Editing a nanobody against an LEA-2 domain protein

The target was the late embryogenesis abundant protein LEA-2 subgroup domain-containing protein from a Gemmatimonadales bacterium.

Target sequence: MIRSVRLRSLGRTCTALAAAGLMTGCAALSSVAALRQVAFDLDGVTRVELAGVDLTRVRGYEDLSPLDAFRIGTALARGALPLEMVLDVRADNPGGNPEARLLALEWDLFLEGRRTVSGELSQALALPSGVSTQIPLLVRLELLEFFDGSARDLVNLAAGLAGVGGEPVAVRLDATPTVDTPIGPIRYPRPISMGSTVGSSGNLPRAP

Starting nanobody, numbered sequentially along the chain: EVQLVESGGGLVQAGGSLRLSCVASGINLSFEVMAWYRQPPGNERDWVATIFSSYIAYADSVKGRFTVSRDNAKNTLYLQMNSLEPEDTATYYCWDFTDNIWGQGTLVTVSS

Here is the predicted structure of the unmutated complex.
Amino acid sequence: MIRSVRLRSLGRTCTALAAAGLMTGCAALSSVAALRQVAFDLDGVTRVELAGVDLTRVRGYEDLSPLDAFRIGTALARGALPLEMVLDVRADNPGGNPEARLLALEWDLFLEGRRTVSGELSQALALPSGVSTQIPLLVRLELLEFFDGSARDLVNLAAGLAGVGGEPVAVRLDATPTVDTPIGPIRYPRPISMGSTVGSSGNLPRAP
Amino acid sequence: EVQLVESGGGLVQAGGSLRLSCVASGINLSFEVMAWYRQPPGNERDWVATIFSSYIAYADSVKGRFTVSRDNAKNTLYLQMNSLEPEDTATYYCWDFTDNIWGQGTLVTVSS
Repeated sequence: MIRSVRLRSLGRTCTALAAAGLMTGCAALSSVAALRQVAFDLDGVTRVELAGVDLTRVRGYEDLSPLDAFRIGTALARGALPLEMVLDVRADNPGGNPEARLLALEWDLFLEGRRTVSGELSQALALPSGVSTQIPLLVRLELLEFFDGSARDLVNLAAGLAGVGGEPVAVRLDATPTVDTPIGPIRYPRPISMGSTVGSSGNLPRAP
Repeated sequence: EVQLVESGGGLVQAGGSLRLSCVASGINLSFEVMAWYRQPPGNERDWVATIFSSYIAYADSVKGRFTVSRDNAKNTLYLQMNSLEPEDTATYYCWDFTDNIWGQGTLVTVSS
């Protein structure tokens, strides 16, 4: 629900489109007004690092080299277990739509049903008509703020994010895109929930 | 049943040395990421050292004075503490990070 600045932009954009697009007629404006929103979905997690150790292709704790287990254990001993992950978001602009631009993507990340960190992508990206556009989101968080457990449990959680093997971990991204269209910028009225709902959220340890 | 039992603590004068032991049962230490922690009186636990395989890391406050070693045949982890200072006074714990198992601790008191 855009109440002030965006309503003026939408009104001027619509007037300009009507004036410039009269050659295409009211059918073209009706087509724009009836256009499907750009669809957003999560293709997966393409990279996972825990305390600087790449877990993207690791199935679980038992697959770690001794050096990698040592690095993670030492970080845990120091009370910090930074997690970096790349979420691969897909924006699908249907073939009937004109070219659009993603202006902003506000998001909340949930791991195993637990709300963790939030962020915003503020980089404008072209969304060509009829094309799926990949939008990598780099997310950094301190895993120990949200989860507790042994090195085995925490490694297994992080390794399950990329879904190579072992026990799958549920990843959900609630995102609110702002998309620039011929009728002006449109901020989606509700967050779009993306990602896997398969999970064992009841089985993961929690910090007290 | 997994147990870690620390021993070797006691009273020592500043500048002295002690060797702590951590005997493990129910696990094989060579497959575990192990650590030494200490808890000074009235304070939170501080990390001292981590060992796994041939890799060892030390906290800056003990580097050069403390040495971690392991005897796999005895399934025992050691902490050799040299040049002890009053601020080294603490209960010392060994910790299995792989499976999150703690010992009961052994008290070290360093008098000036």

All structures were computed, and every statement about binding is a prediction from a modeled interface, not a measurement.

Round 1 tried D99L in the nanobody's CDR3, and predicted affinity fell. The aspartate had formed a salt bridge with target R152, whereas the leucine variant could not be placed reliably on the target. Leucine has no charge to offer an arginine, which probably explains the loss. The starting design remained the incumbent, the best design so far.

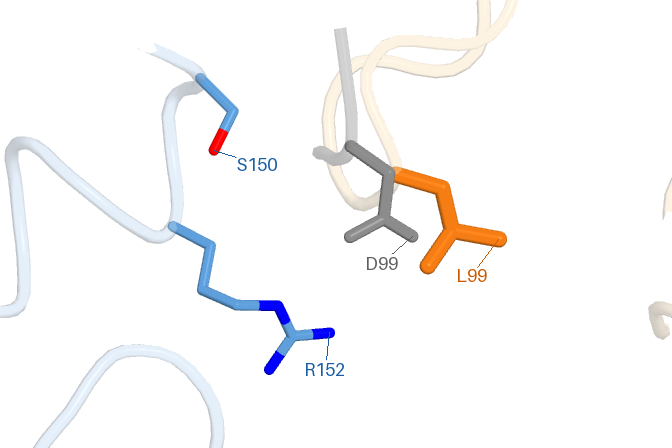
D99L beside target S150 and R152, with the old side chain in gray, the new one in orange and target residues in blue. Throughout, dashed lines are the polar contacts of just the one model drawn; the text follows the consensus of the predictions, so the two can differ.

Round 2 combined Y55W + D99L and gave a much poorer predicted binder. In CDR2, Y55 had rested against target P66, L67 and F70, a hydrophobic patch on a helix. The variant had no dependable binding geometry. Since D99L alone had cost less, the larger tryptophan ring probably added to the damage.

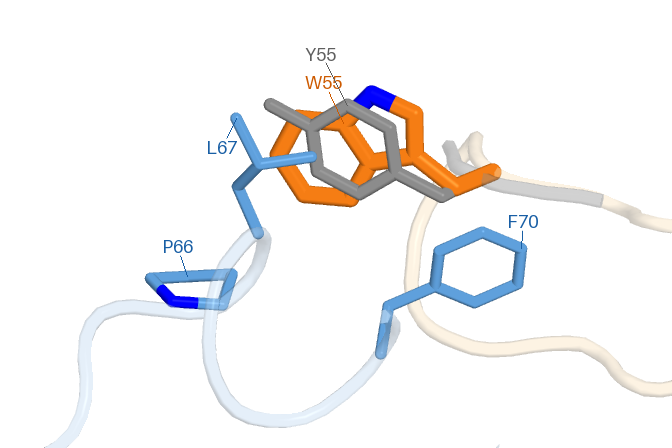
Y55W with target P66, L67 and F70.

In round 3, T50Y in CDR2 was far inferior by the score. The small threonine had sat against target F70, and with tyrosine the modeled complex became uncertain. A long aromatic side chain may simply not fit so close to the helix.

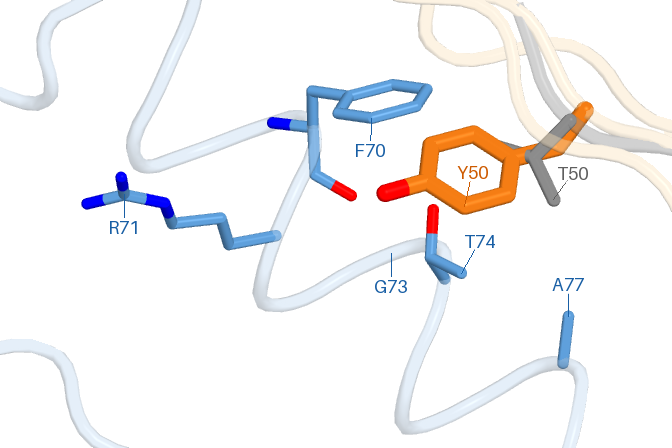
T50Y laid onto the earlier design's pose, with target F70, R71, G73, T74 and A77.

Round 4 paired Y55D + D99I, and predicted affinity dropped sharply. No trustworthy pose emerged. One edit replaced the ring covering target P66, L67 and F70 with a short acid, while the other removed the charge that paired with target R152. Either could have been costly, and their shares could not be separated.

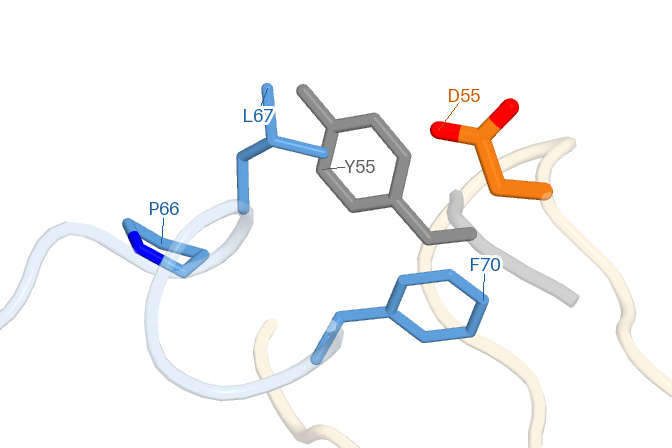
Y55D with target P66, L67 and F70.

F52W, the CDR2 edit of round 5, was expected to hurt badly. The phenylalanine had nestled among target P66, A69 and F70, but the tryptophan variant found no convincing placement. Both residues are aromatic, so the extra bulk was the likely problem.

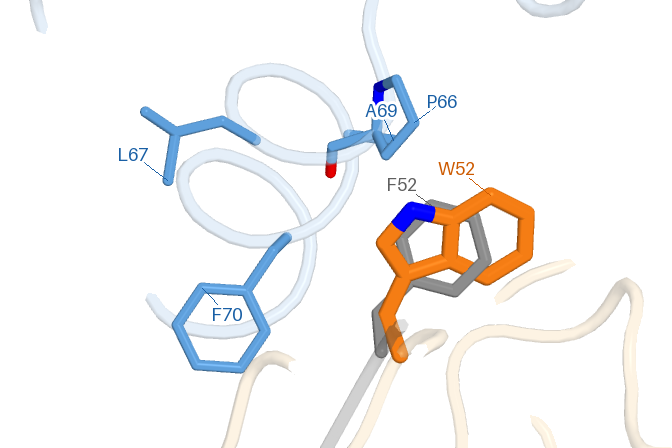
F52W with target P66, L67, A69 and F70.

Round 6 lengthened a CDR3 amide with N100Q, giving a poorer predicted binder. The asparagine had leaned on target S150, while the glutamine hydrogen-bonded to the backbone of target G149. Nanobody W95 also gained contact with target L76. However, nanobody T98 lost both its packing against target Y61 and its backbone hydrogen bond with target R152, and those losses apparently outweighed the gains.

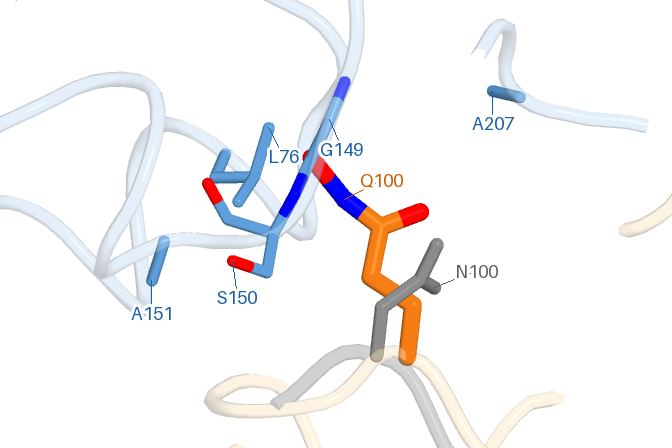
N100Q with target residues including L76, G149, S150 and A151.

With F52I in round 7, predicted affinity fell steeply. Isoleucine kept the position hydrophobic, yet the contacts with target P66, A69 and F70 gave way to an unreliable model. As a larger and a smaller residue had both fared badly, this site seemed to need the particular size and flat shape of phenylalanine.

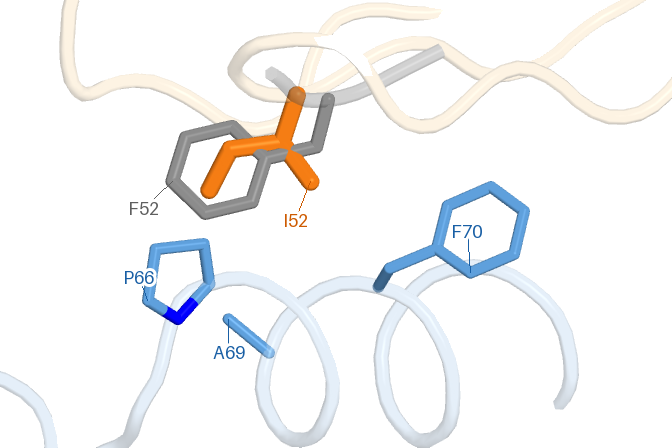
F52I with target P66, A69 and F70.

Round 8 tested D99H, which was inferior by the score. The salt bridge to target R152 disappeared, and the histidine only grazed target S150 and R152. Nanobody W95 picked up contacts with target L76 and A77, but T98 again lost its backbone bond to target R152. Like leucine, histidine lacks a negative charge, suggesting that the ion pair helped hold this stretch of CDR3 in place.

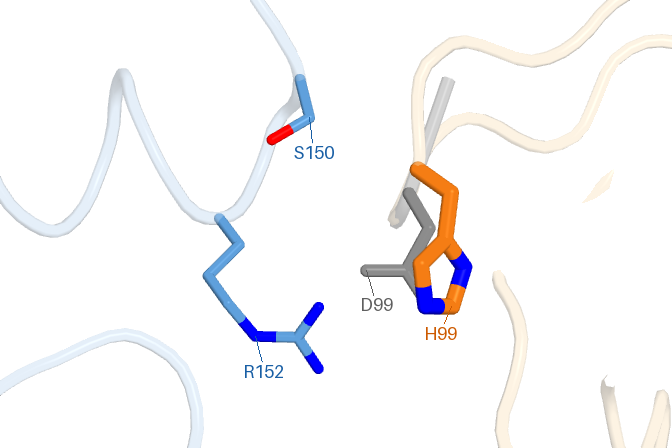
D99H with target S150 and R152.

Round 9 made Y55T, a much poorer predicted binder with no well-defined pose. Threonine is probably too short to span target P66, L67 and F70 as tyrosine had. This single edit supported what the paired edits had suggested, that tyrosine's ring suited the patch especially well.

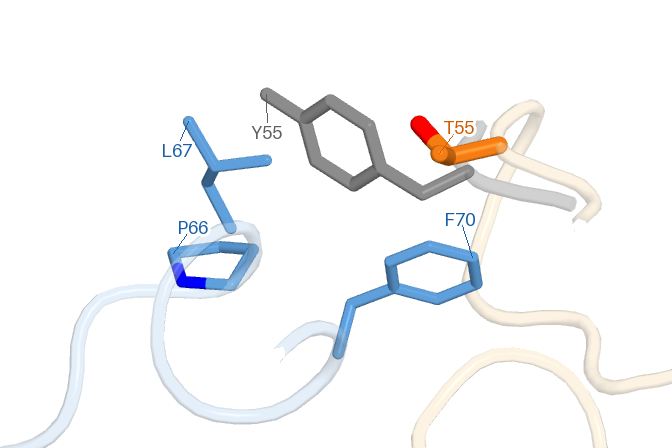
Y55T with target P66, L67 and F70.

In round 10, the CDR2 edit A57F was expected to hurt considerably. Alanine's methyl group had touched target F70, and the phenylalanine variant could not be positioned with confidence. Neighboring aromatic rings can pack well, but this spot may have lacked room for a broad, rigid side chain.

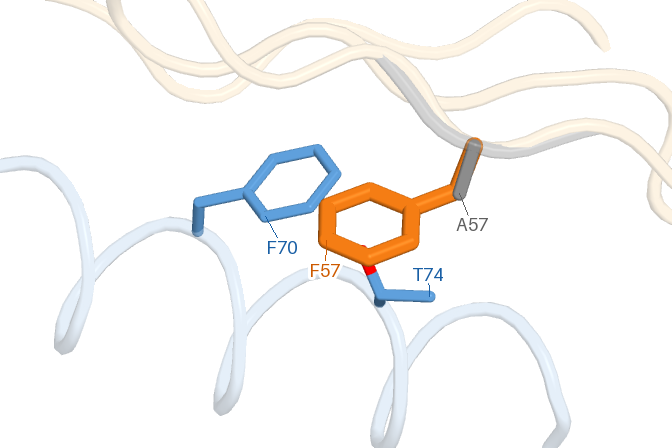
A57F laid onto the earlier design's pose, with target F70 and T74.

Round 11 brought T50I + N100T, and the pair was far inferior by the score. The original residues had contacted target F70 and S150, respectively, while the variant's binding mode was unresolved. Isoleucine added bulk and removed a hydroxyl next to the helix, and threonine put a branch near the CDR3 backbone. Neither edit could be blamed alone.

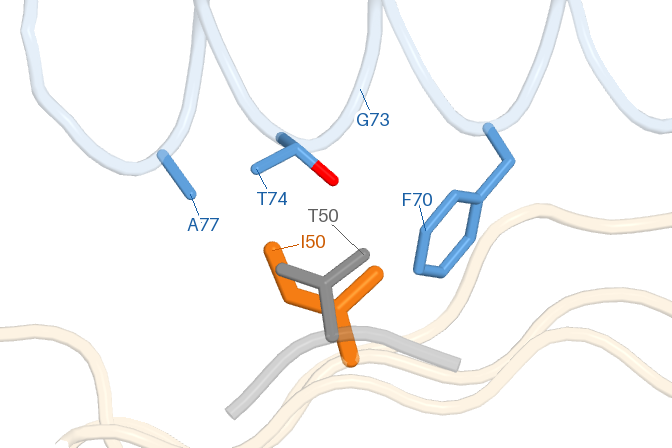
T50I with target F70, G73, T74 and A77.

Round 12 removed a negative charge from CDR1 with E32Q, and predicted affinity rose. Neither glutamate nor glutamine kept a consistent contact with the target. Elsewhere, nanobody V33 gained contact with target G73, and nanobody F97 shifted from target G73 to L76. The loops may have settled differently, though the contacts did not reveal why. This design became the incumbent, and Q32 was carried forward.

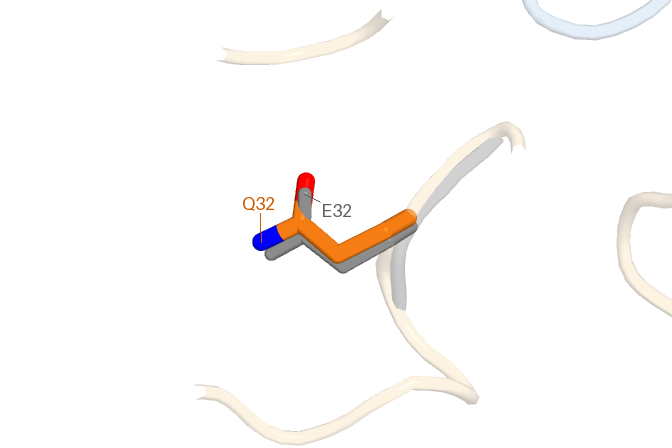
E32Q, with no target residue close enough to be drawn.

T50L, in round 13, was a far poorer predicted binder than the new incumbent. Threonine had been packing against target F70 and T74, and leucine left the model without a credible pose. Every replacement tried here was larger than threonine, which pointed to a tight space, although the loss of its small polar group may also have mattered.

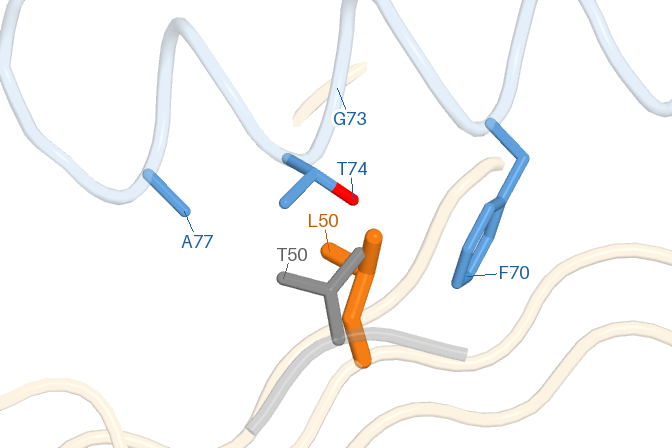
T50L with target F70, G73, T74 and A77.

Round 14 introduced F31K + A57E, which was superior by the score. Position 31 in CDR1 had no lasting target contact before or after. At position 57, where alanine had touched target F70, glutamate formed a salt bridge with target R78. Slimmer and more flexible than phenylalanine, it could reach that charge on the helix. The bridge was a plausible source of the gain, but the edits were not tested separately. Both passed into the new incumbent.

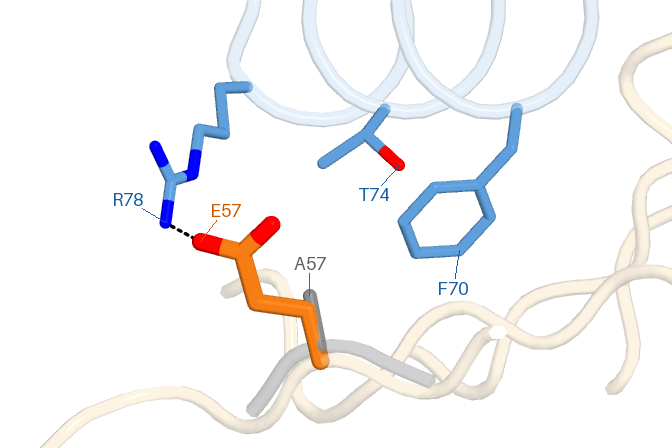
A57E with target F70, T74 and R78.

Round 15 reversed a charge with E57K, and predicted affinity plunged. The salt bridge to target R78 was gone, and lysine merely brushed target F70 and T74. The nanobody's framework residue W47 also lost contact with target A77. Lysine would be expected to repel the arginine, so the result strengthened the case for an acid here, and E57 stayed.

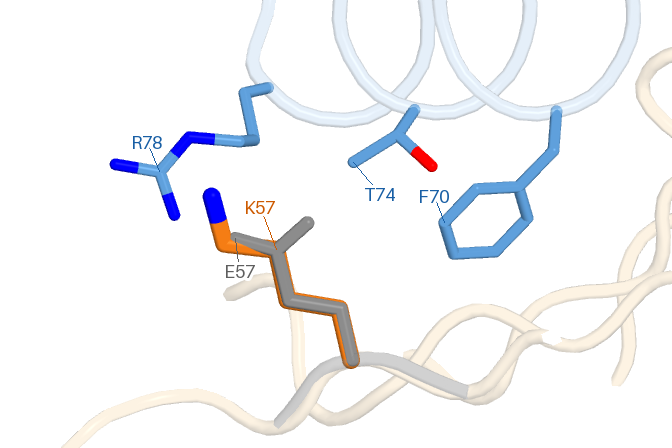
E57K with target F70, T74 and R78.

In round 16, F97V in CDR3 gave a much better predicted binder. Phenylalanine had lain against target L76 and A77, whereas valine lay against target G73 and L76 and kept the backbone hydrogen bond with target A151. Nanobody T98 added its own backbone bond to target A151, W95 gained contact with target A77, and E57 with target T74. The smaller side chain probably let the surrounding residues sit closer to the target. V97 was kept in the new incumbent.

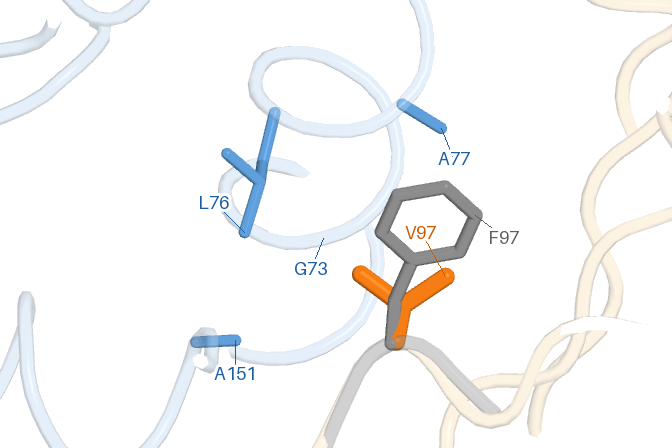
F97V with target G73, L76, A77 and A151.

Round 17 tried I56F in CDR2, leaving predicted affinity essentially unchanged. Both side chains only skimmed target F70, so the ring seemed to find little new surface. Nanobody E57 lost its contact with target F70, at no evident cost. The incumbent was retained with I56.

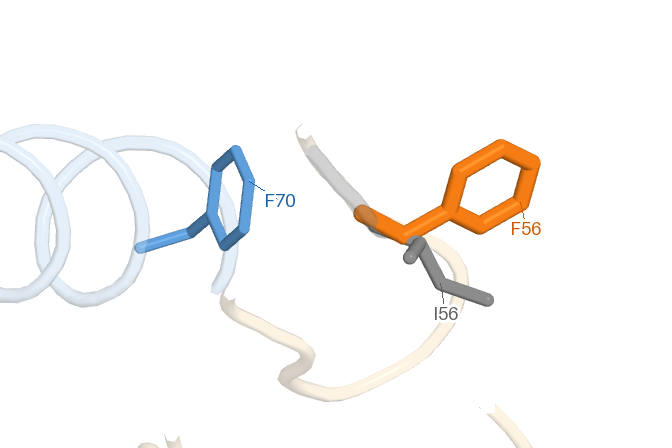
I56F with target F70.

The best design overall carried F31K + E32Q + A57E + F97V. It was a far better predicted binder than the starting nanobody, and its interface was modeled with confidence.

Final nanobody: EVQLVESGGGLVQAGGSLRLSCVASGINLSKQVMAWYRQPPGNERDWVATIFSSYIEYADSVKGRFTVSRDNAKNTLYLQMNSLEPEDTATYYCWDVTDNIWGQGTLVTVSS

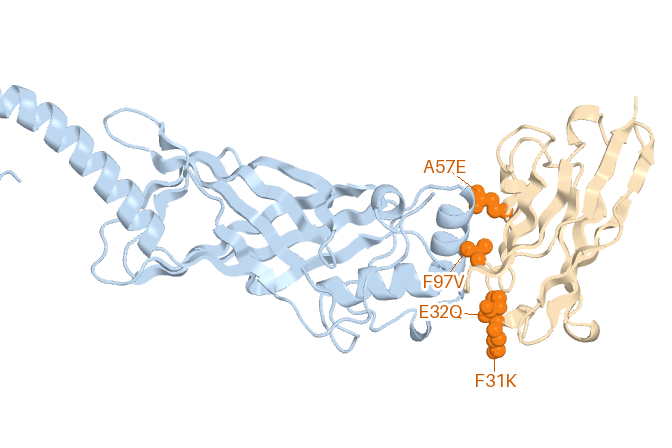
The final complex, with the target in pale blue, the nanobody in pale orange and side chains that differ from the start as orange spheres.

Against this target, the predictions favored close coverage of the helical surface from P66 to R78. Nanobody F52 and Y55 supplied rings of the right size for the patch around target P66 and F70, with a small threonine at position 50 alongside. Nanobody V33, Y37, W47 and W95 covered more of the helix, and Y37 hydrogen-bonded to the backbone of target A77, although these four were never varied.

The predictions also favored two acids, nanobody E57 facing target R78 and D99 facing target R152. In CDR3, a compact hydrophobic residue at position 97 did best, while T98 hydrogen-bonded to target Y61 and the S150 to R152 stretch, and N100 lay against target G149 and S150. Away from direct contact, glutamine was preferred to glutamate at position 32. The changes to avoid were added bulk at nanobody position 50, larger or smaller residues at 52 and 55, a bulky ring or positive charge at 57, loss of the acid at 99 and a longer amide at 100.